Scientist: What surface does this nanobody cover on its target, the anti-sigma factor antagonist from Deferribacterales?

The target sequence is: MNVKNVNGKNVAYLEGEINAQTGAQVKAEINTLLNKGDSVILSFKSVVYMNSSGLREIIDLFKTASKNKKEVSLCDMNSDIREMFSFTGLDKVFKIYDTEAAAIG

The starting binder is: DVQLVESGGGLVQAGGSLRLSCAASGFTDSYAVYYWGRQAPGKGREWVSGIFDAGPYTAYASSVKGRFTISRDNAKNTLYLQMNNLKPEDTALYYCARLDIEDDGDFDFYWGQGTQVTVSS

Modelled complex:
């Protein structure tokens, strides 16, 4: 997973498929980043697919971040992944941006 | 086995308040989103408010923001909707819902039967 600091904010670039196995890896790496910082932006620009098991790992990451008063934002989702957040209602409770630029602010 | 049972509806004058409850039973506590929806006569279902288990993540439809507050008591397995400054347009059947995000690639939706809220002018 590639991580860049852009204007003082960490952007983590997720890739490929997010499922139970790869989602757990993402969760572990992002939790490590959040031990050292207050926020992270997850870029889905190179993510082609996510299933409900992967979504559960992302939810778990958000739960941990919220408990520790850390911020996680999402950006650059393809339409299928965006629709998953929409029909679950999670798009109304999580910070989701159309672009990385919008997430950075 | 699993149930969502709403209560607290009734008739109230405009400007008044009501608190709805939704008792959840038979569910395992993991990977769920709870929300309130409503259905006015002759209309489709409208999402009203949602709460994700890890606060402070709550969200509201623009039509109710600032007037309604969602909360959940994990010890009682009960979801609440505090409705203040009620308007005739808030008249609807209010139902709670739970979405389970399963580890097998599926999503399961559960719905209560609803409780009627009627706001008179």
């Amino acid at each position: 997973m590639n991580v860049k600091n852009v204007n003082g904010k960490n952007v983590a670039y997720l890739e490929g498929e997010i499922n139970a196995q790869t989602g757990a890896q993402v969760k572990a790496e992002i939790n490590t980043l959040l031990n050292k910082g207050d926020s992270v932006i997850l870029s889905f620009k190179s993510v082609v697919y996510m299933n409900s098991s992967g979504l559960r790992e992302i939810i778990d990451l958000f739960k941990t971040a919220s408990k520790n008063k850390k911020e996680v934002s999402l950006c650059d989702m393809n339409s299928d992944i965006r629709e998953m957040f929409s029909f679950t209602g999670l798009d109304k409770v999580f910070k989701i941006y159309d672009t990385e630029a919008a997430a950075i602010g | 086995d699993v149930q969502l049972v709403e209560s607290g509806g009734g008739l109230v004058q405009a400007g008044g308040s009501l608190r709805l409850s939704c008792a959840a039973s038979g569910f395992t506590d993991s990977y769920a989103v709870y929300y309130w929806g409503r259905q006015a006569p002759g209309k489709g279902r409208e999402w009203v408010s949602g709460i994700f288990d890890a606060g402070p993540y709550t969200a509201y439809a623009s039509s109710v923001k600032g007037r309604f507050t969602i909360s959940r008591d994990n010890a009682k397995n009960t979801l609440y909707l505090q409705m203040n400054n009620l308007k005739p347009e808030d008249t609807a059947l209010y139902y709670c819902a739970r979405l389970d995000i399963e580890d097998d690639g599926d999503f399961d939706f559960y719905w209560g039967q609803g409780t009627q809220v009627t706001v008179s002018s």

Colleague: A mostly helical patch, with hydrophobic side chains bordered by serines and charged residues. All the structures and outcomes here come from computation, with nothing measured experimentally. Numbering runs sequentially along each chain and follows no antibody scheme.

Scientist: What about the binder with phenylalanine in place of Leu99 and alanine in place of Gly105, both in the CDR3 loop?

Colleague: Leu99 rests against target Thr88, and Gly105 makes a backbone hydrogen bond to target Ser52. This mutant is predicted to bind worse than the starting design, which remains the incumbent, our best so far. Its placement is uncertain, and either larger side chain might crowd the loop.

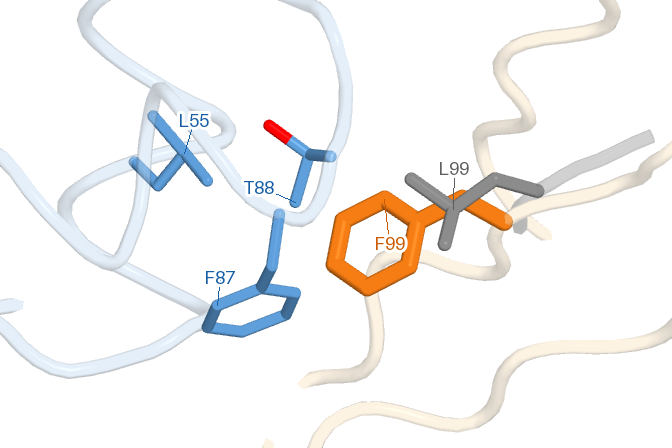
Phenylalanine in place of binder Leu99 near target Leu55, Phe87 and Thr88, with the old side chain gray, the new one orange and target residues blue. Throughout, dashed lines are the polar contacts of just the one model drawn; the text goes by what most predictions agree on, which may be fewer bonds.

Scientist: And asparagine in place of Phe52, in CDR2?

Colleague: Phe52 touches target Ile59, Lys63 and Phe94. The modelled interface deteriorates. No reliable arrangement emerges, but a small polar amide is probably a poor substitute for a ring on this largely nonpolar surface.

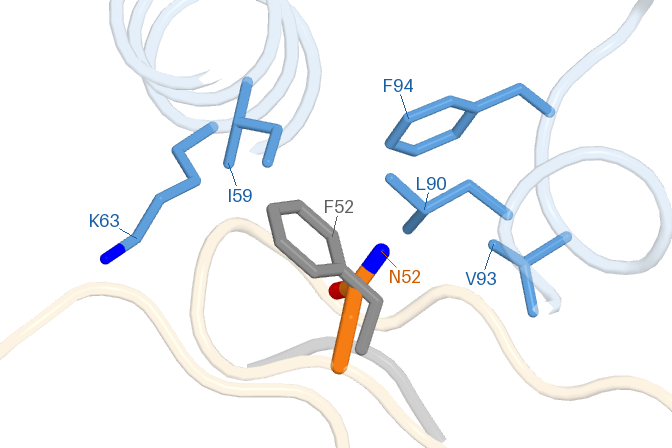
Asparagine in place of binder Phe52, overlaid on the earlier pose near target Ile59, Lys63 and Phe94.

Scientist: Suppose CDR3 has glutamine in place of Ile101 and tryptophan in place of Phe107.

Colleague: Ile101 contacts target Ser52, Leu55, Arg56 and Ile59, with a backbone hydrogen bond to that arginine. Phe107 lies against target Ser52, Leu55, Met84, Phe87 and Thr88. Predicted binding is worse, and the new contacts are unresolved. Added polarity, added bulk or both could be responsible.

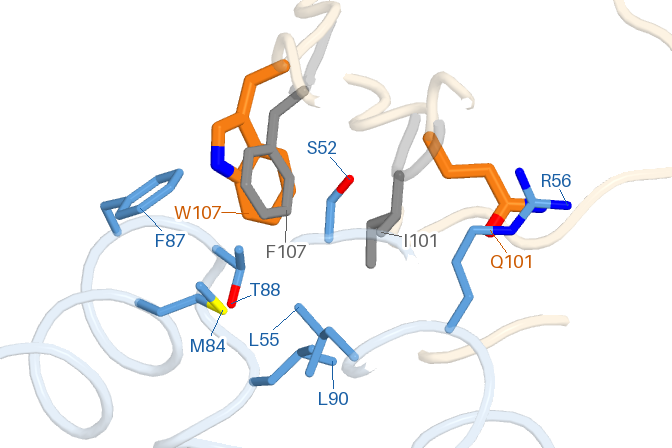
Glutamine and tryptophan in place of binder Ile101 and Phe107, overlaid on the earlier pose near target Leu55, Arg56 and Phe87.

Scientist: What does serine in place of Asp53 do?

Colleague: This CDR2 aspartate forms a salt bridge with target Lys63. The mutant is predicted to bind about as well, so the incumbent stays. Its geometry is unclear, though the result suggests the bridge contributes little.

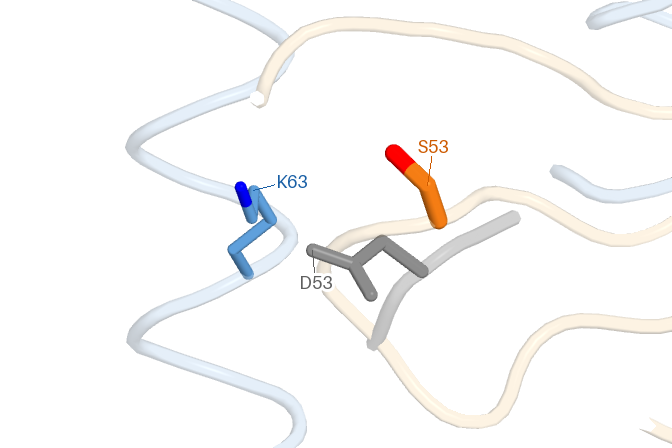
Serine in place of binder Asp53, overlaid on the earlier pose beside target Lys63.

Scientist: How about histidine in place of Gly105?

Colleague: That glycine bonds through its backbone to target Ser52. With histidine, the modelled interface deteriorates. There is no dependable pose to inspect, but the loop may need glycine's small size or backbone freedom.

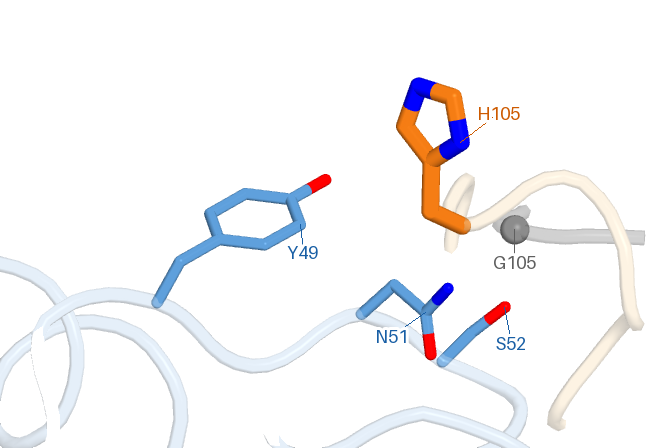
Histidine in place of binder Gly105, near target Tyr49, Asn51 and Ser52.

Scientist: And proline in place of Phe107?

Colleague: The ring covers the patch around target Leu55, Met84 and Phe87. The mutant is predicted to bind worse. How it sits is uncertain, but proline presumably covers less of the patch and constrains the backbone.

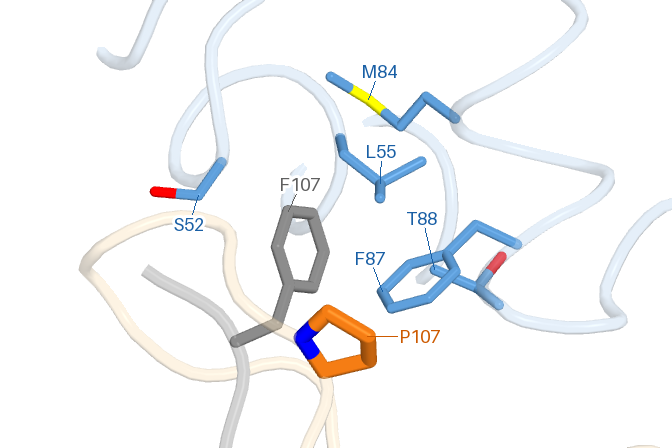
Proline in place of binder Phe107, near target Leu55, Met84 and Phe87.

Scientist: What happens with valine in place of Gly55?

Colleague: This CDR2 glycine has a backbone hydrogen bond to target Ser66. The modelled interface improves, making this mutant the incumbent. Val55 meets target Phe62, and binder Gly105 gains a backbone hydrogen bond to target Ser53. Meanwhile binder Val33 leaves target Leu90, and target Lys63 loses its contact with binder Phe52 and its bridge to binder Asp53. The new hydrophobic contact and the resettling apparently outweigh those losses.

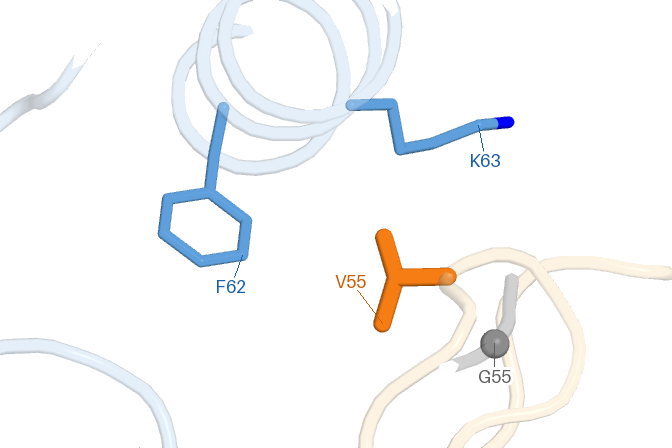
Valine in place of binder Gly55 near target Phe62 and Lys63, with the old binder overlaid on the new pose.

Scientist: Take arginine in place of Glu102 with asparagine in place of Asp106.

Colleague: Both CDR3 residues make backbone hydrogen bonds to target Ser52. This mutant is predicted to bind better, and both replacements join Val55 in the incumbent. The same bonds persist, so the contacts don't explain the gain. Reducing the loop's crowded negative charge might help, but neither replacement can be credited alone.

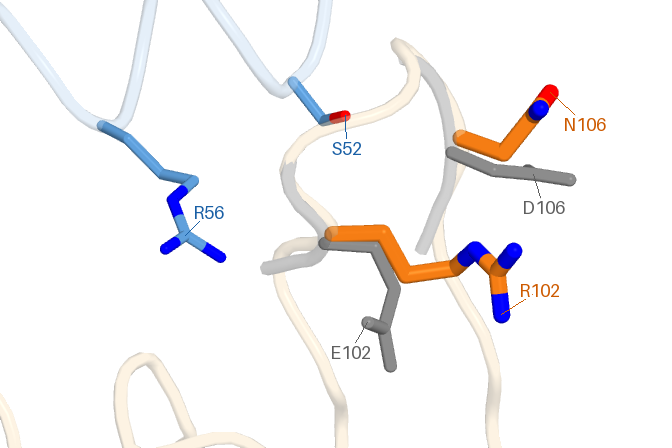
Arginine and asparagine in place of binder Glu102 and Asp106, near target Ser52 and Arg56.

Scientist: What about tyrosine in place of that Arg102?

Colleague: The arginine's contact is its backbone bond to target Ser52. Predicted binding becomes far worse, so arginine stays. No trustworthy pose shows why. Since tyrosine has the same backbone, the side chain's charge or its influence on loop shape may matter.

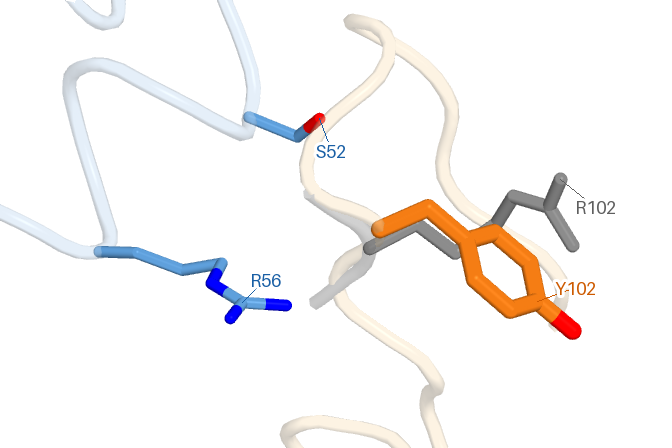
Tyrosine in place of binder Arg102, near target Ser52 and Arg56.

Scientist: And asparagine in place of Phe52, on this incumbent?

Colleague: The ring now lies against target Gly89, Leu90 and Val93. The modelled interface deteriorates sharply. Asn52 keeps no consistent hold on the target and the binder shifts, suggesting that the ring helps anchor CDR2.

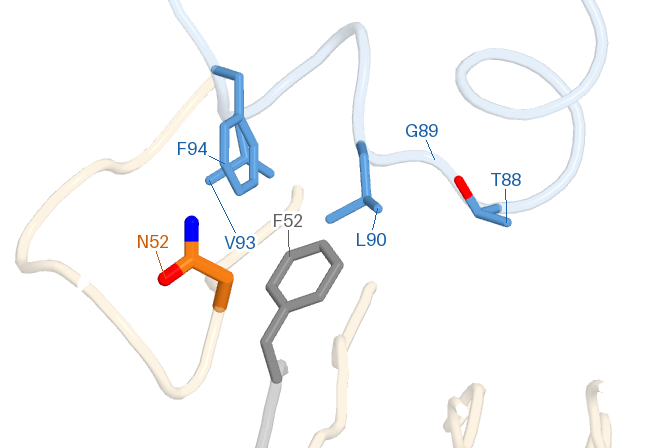
Asparagine in place of binder Phe52, near target Gly89, Leu90 and Val93.

Scientist: How does glutamate in place of Asp103 fare?

Colleague: In CDR3, Asp103 touches target Arg56 and makes a backbone hydrogen bond to target Ser53. Predicted binding is essentially unchanged, and aspartate stays. Glu103 forms a salt bridge with target Arg56, but both it and binder Gly105 now lack their backbone bonds to target Ser53. The gain and losses may cancel.

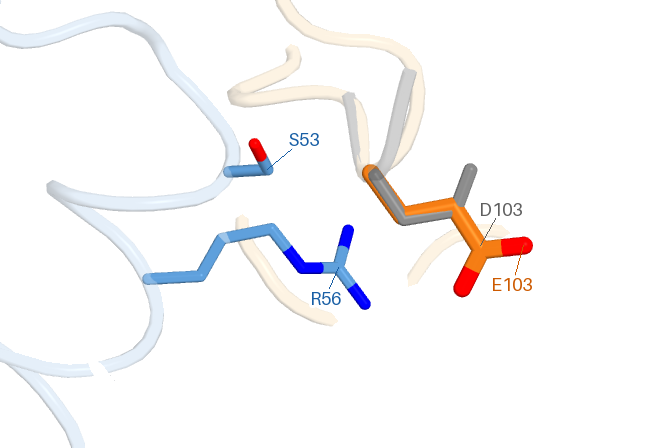
Glutamate in place of binder Asp103, near target Ser53 and Arg56.

Scientist: Consider isoleucine in place of Tyr31 and leucine in place of Phe107.

Colleague: Tyr31, in CDR1, contacts target Arg56, Ile59 and Asp60, hydrogen bonding to the aspartate. Phe107 still covers the patch around target Met84. The mutant is predicted to bind far worse and cannot be placed reliably. Both new residues are hydrophobic, so lost ring area or the lost hydroxyl may be the cause, though the two replacements can't be separated.

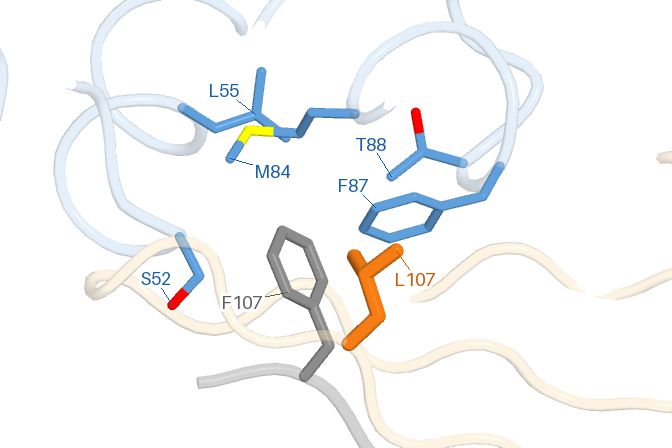
Leucine in place of binder Phe107, overlaid on the earlier pose near target Leu55, Met84 and Phe87.

Scientist: And asparagine in place of Phe107, alone?

Colleague: That changes the residue facing target Leu55, Met84 and Phe87. The modelled interface deteriorates greatly. The new geometry is undetermined, but a short amide seems ill suited to such greasy neighbours.

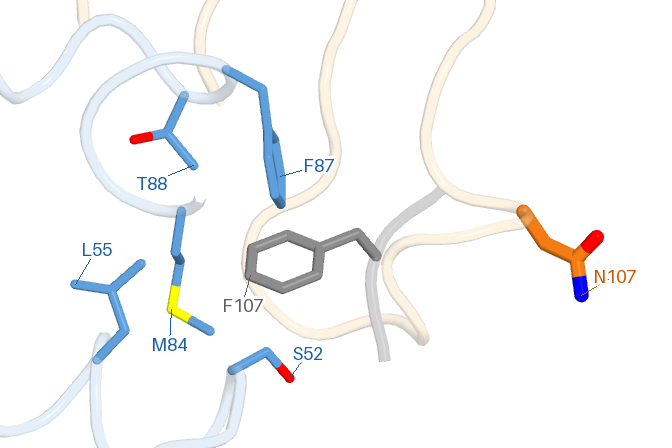
Asparagine in place of binder Phe107, overlaid on the earlier pose near target Leu55, Met84 and Phe87.

Scientist: What does phenylalanine in place of Ala54 do?

Colleague: This CDR2 alanine only grazes target Ile59 and Lys63. The mutant is predicted to bind better and becomes the incumbent. Phe54 settles against target Ile59 and Leu90, probably filling hydrophobic space that a methyl group leaves open.

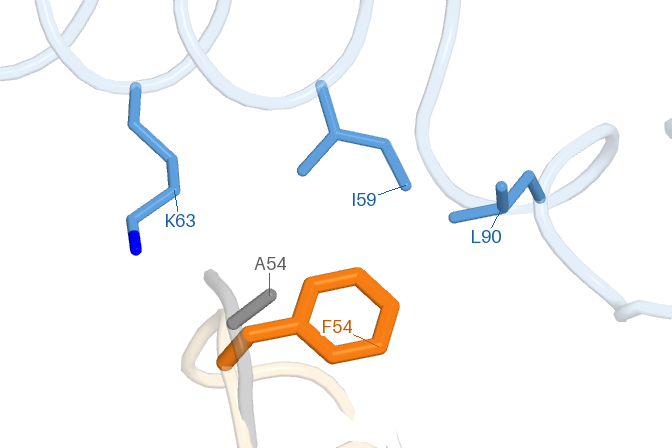
Phenylalanine in place of binder Ala54, near target Ile59, Lys63 and Leu90.

Scientist: How about asparagine in place of Val33?

Colleague: Val33, in CDR1, just brushes target Thr88. The modelled interface deteriorates, so valine stays. Asn33 does hydrogen bond to that threonine's backbone, but the bond may not repay the cost of taking an amide out of water.

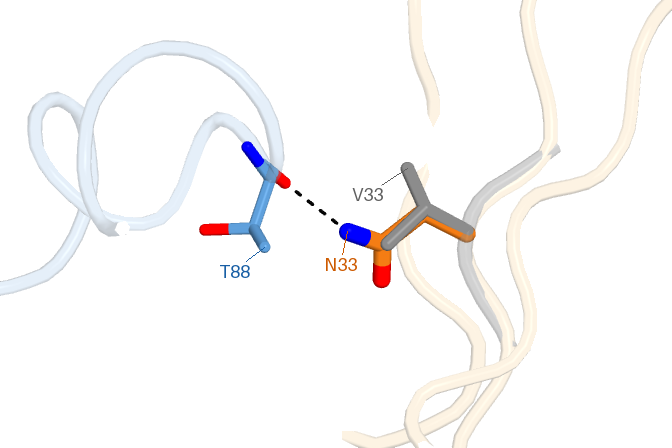
Asparagine in place of binder Val33, beside target Thr88.

Scientist: Suppose we have threonine in place of Ile101 and glutamate in place of Gly105.

Colleague: Ile101 now touches target Ser52, Leu55, Arg56 and Thr88, while Gly105 makes backbone bonds to target Ser52 and Ser53. Predicted binding is far worse. Thr101 keeps the backbone bond to target Arg56 but loses target Ser52 and Thr88, and Glu105 merely skims the surface without glycine's bonds. Binder Leu99 and Phe107 also lose target Phe87, and binder Asp103 loses target Arg56. CDR3 seems to loosen more than new contacts from binder Val33, Arg45 and Trp47 can offset, and either replacement could be responsible.

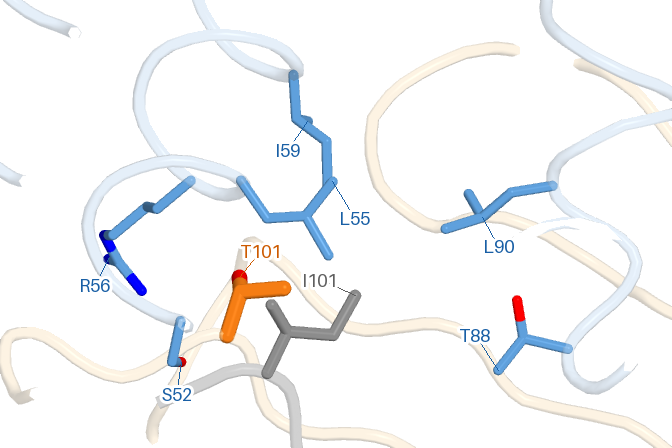
Threonine in place of binder Ile101, near target Ser52, Leu55, Arg56 and Thr88.

Scientist: And asparagine in place of Gly105 with tyrosine in place of Phe107?

Colleague: Gly105 holds those same target serines, and Phe107 contacts target Ser52, Leu55, Met84, Phe87 and Thr88. The modelled interface deteriorates. Asn105 hydrogen bonds to target Asn51, Ser52 and Ser53, and binder Phe54 and Tyr57 gain contacts, but Tyr107 loses target Leu55 and Met84. That lost hydrophobic contact may outweigh the gains, although giving up glycine could also cost something.

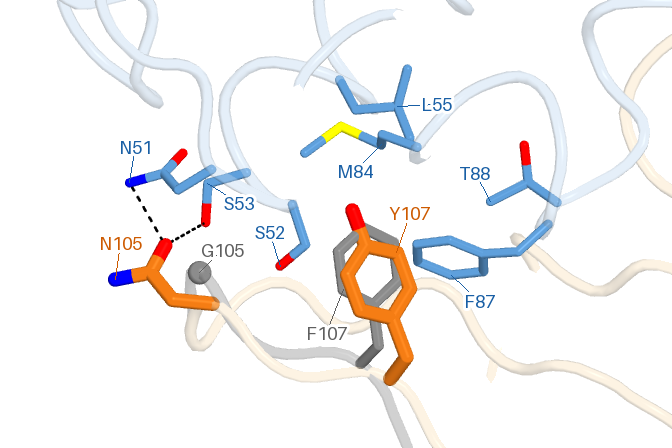
Asparagine and tyrosine in place of binder Gly105 and Phe107, near target Asn51, Ser53, Leu55 and Met84.

Scientist: Which design comes out best overall?

Colleague: The incumbent carrying Phe54, Val55, Arg102 and Asn106. It is predicted to bind far better than the start, and its interface is modelled with confidence.

Its sequence is: DVQLVESGGGLVQAGGSLRLSCAASGFTDSYAVYYWGRQAPGKGREWVSGIFDFVPYTAYASSVKGRFTISRDNAKNTLYLQMNNLKPEDTALYYCARLDIRDDGNFDFYWGQGTQVTVSS

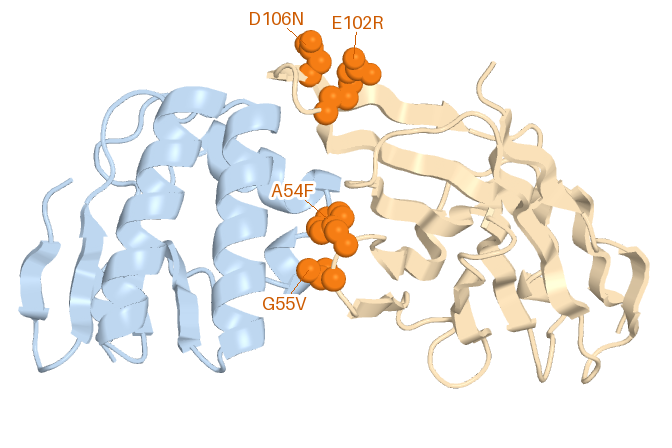
The whole final complex, with the target pale blue, the binder pale orange and side chains that differ from the start as orange spheres.

Scientist: So what does this target want from a binder?

Colleague: The predictions favor well-fitted hydrophobic side chains. In the binder's CDR2, that means phenylalanines at 52 and 54 and valine at 55, covering target Ile59, Phe62, Leu90 and Val93. In CDR3, it means Phe107 against target Leu55, Met84, Phe87 and Thr88. Binder Tyr31, Leu99 and Ile101 also look worth keeping, though their evidence comes only from paired replacements.

Beside target Ser52 and Ser53, the predictions favor backbone hydrogen bonds from a loop carrying Gly105 and the Arg102 and Asn106 pair. Binder position 53 tolerates serine and 103 tolerates glutamate, with no predicted gain. The replacements to avoid in the binder are asparagine at 33, 52 or 107, proline at 107, tyrosine at 102 and histidine at 105. Extra hydrogen bonds or salt bridges do not by themselves ensure better predicted binding.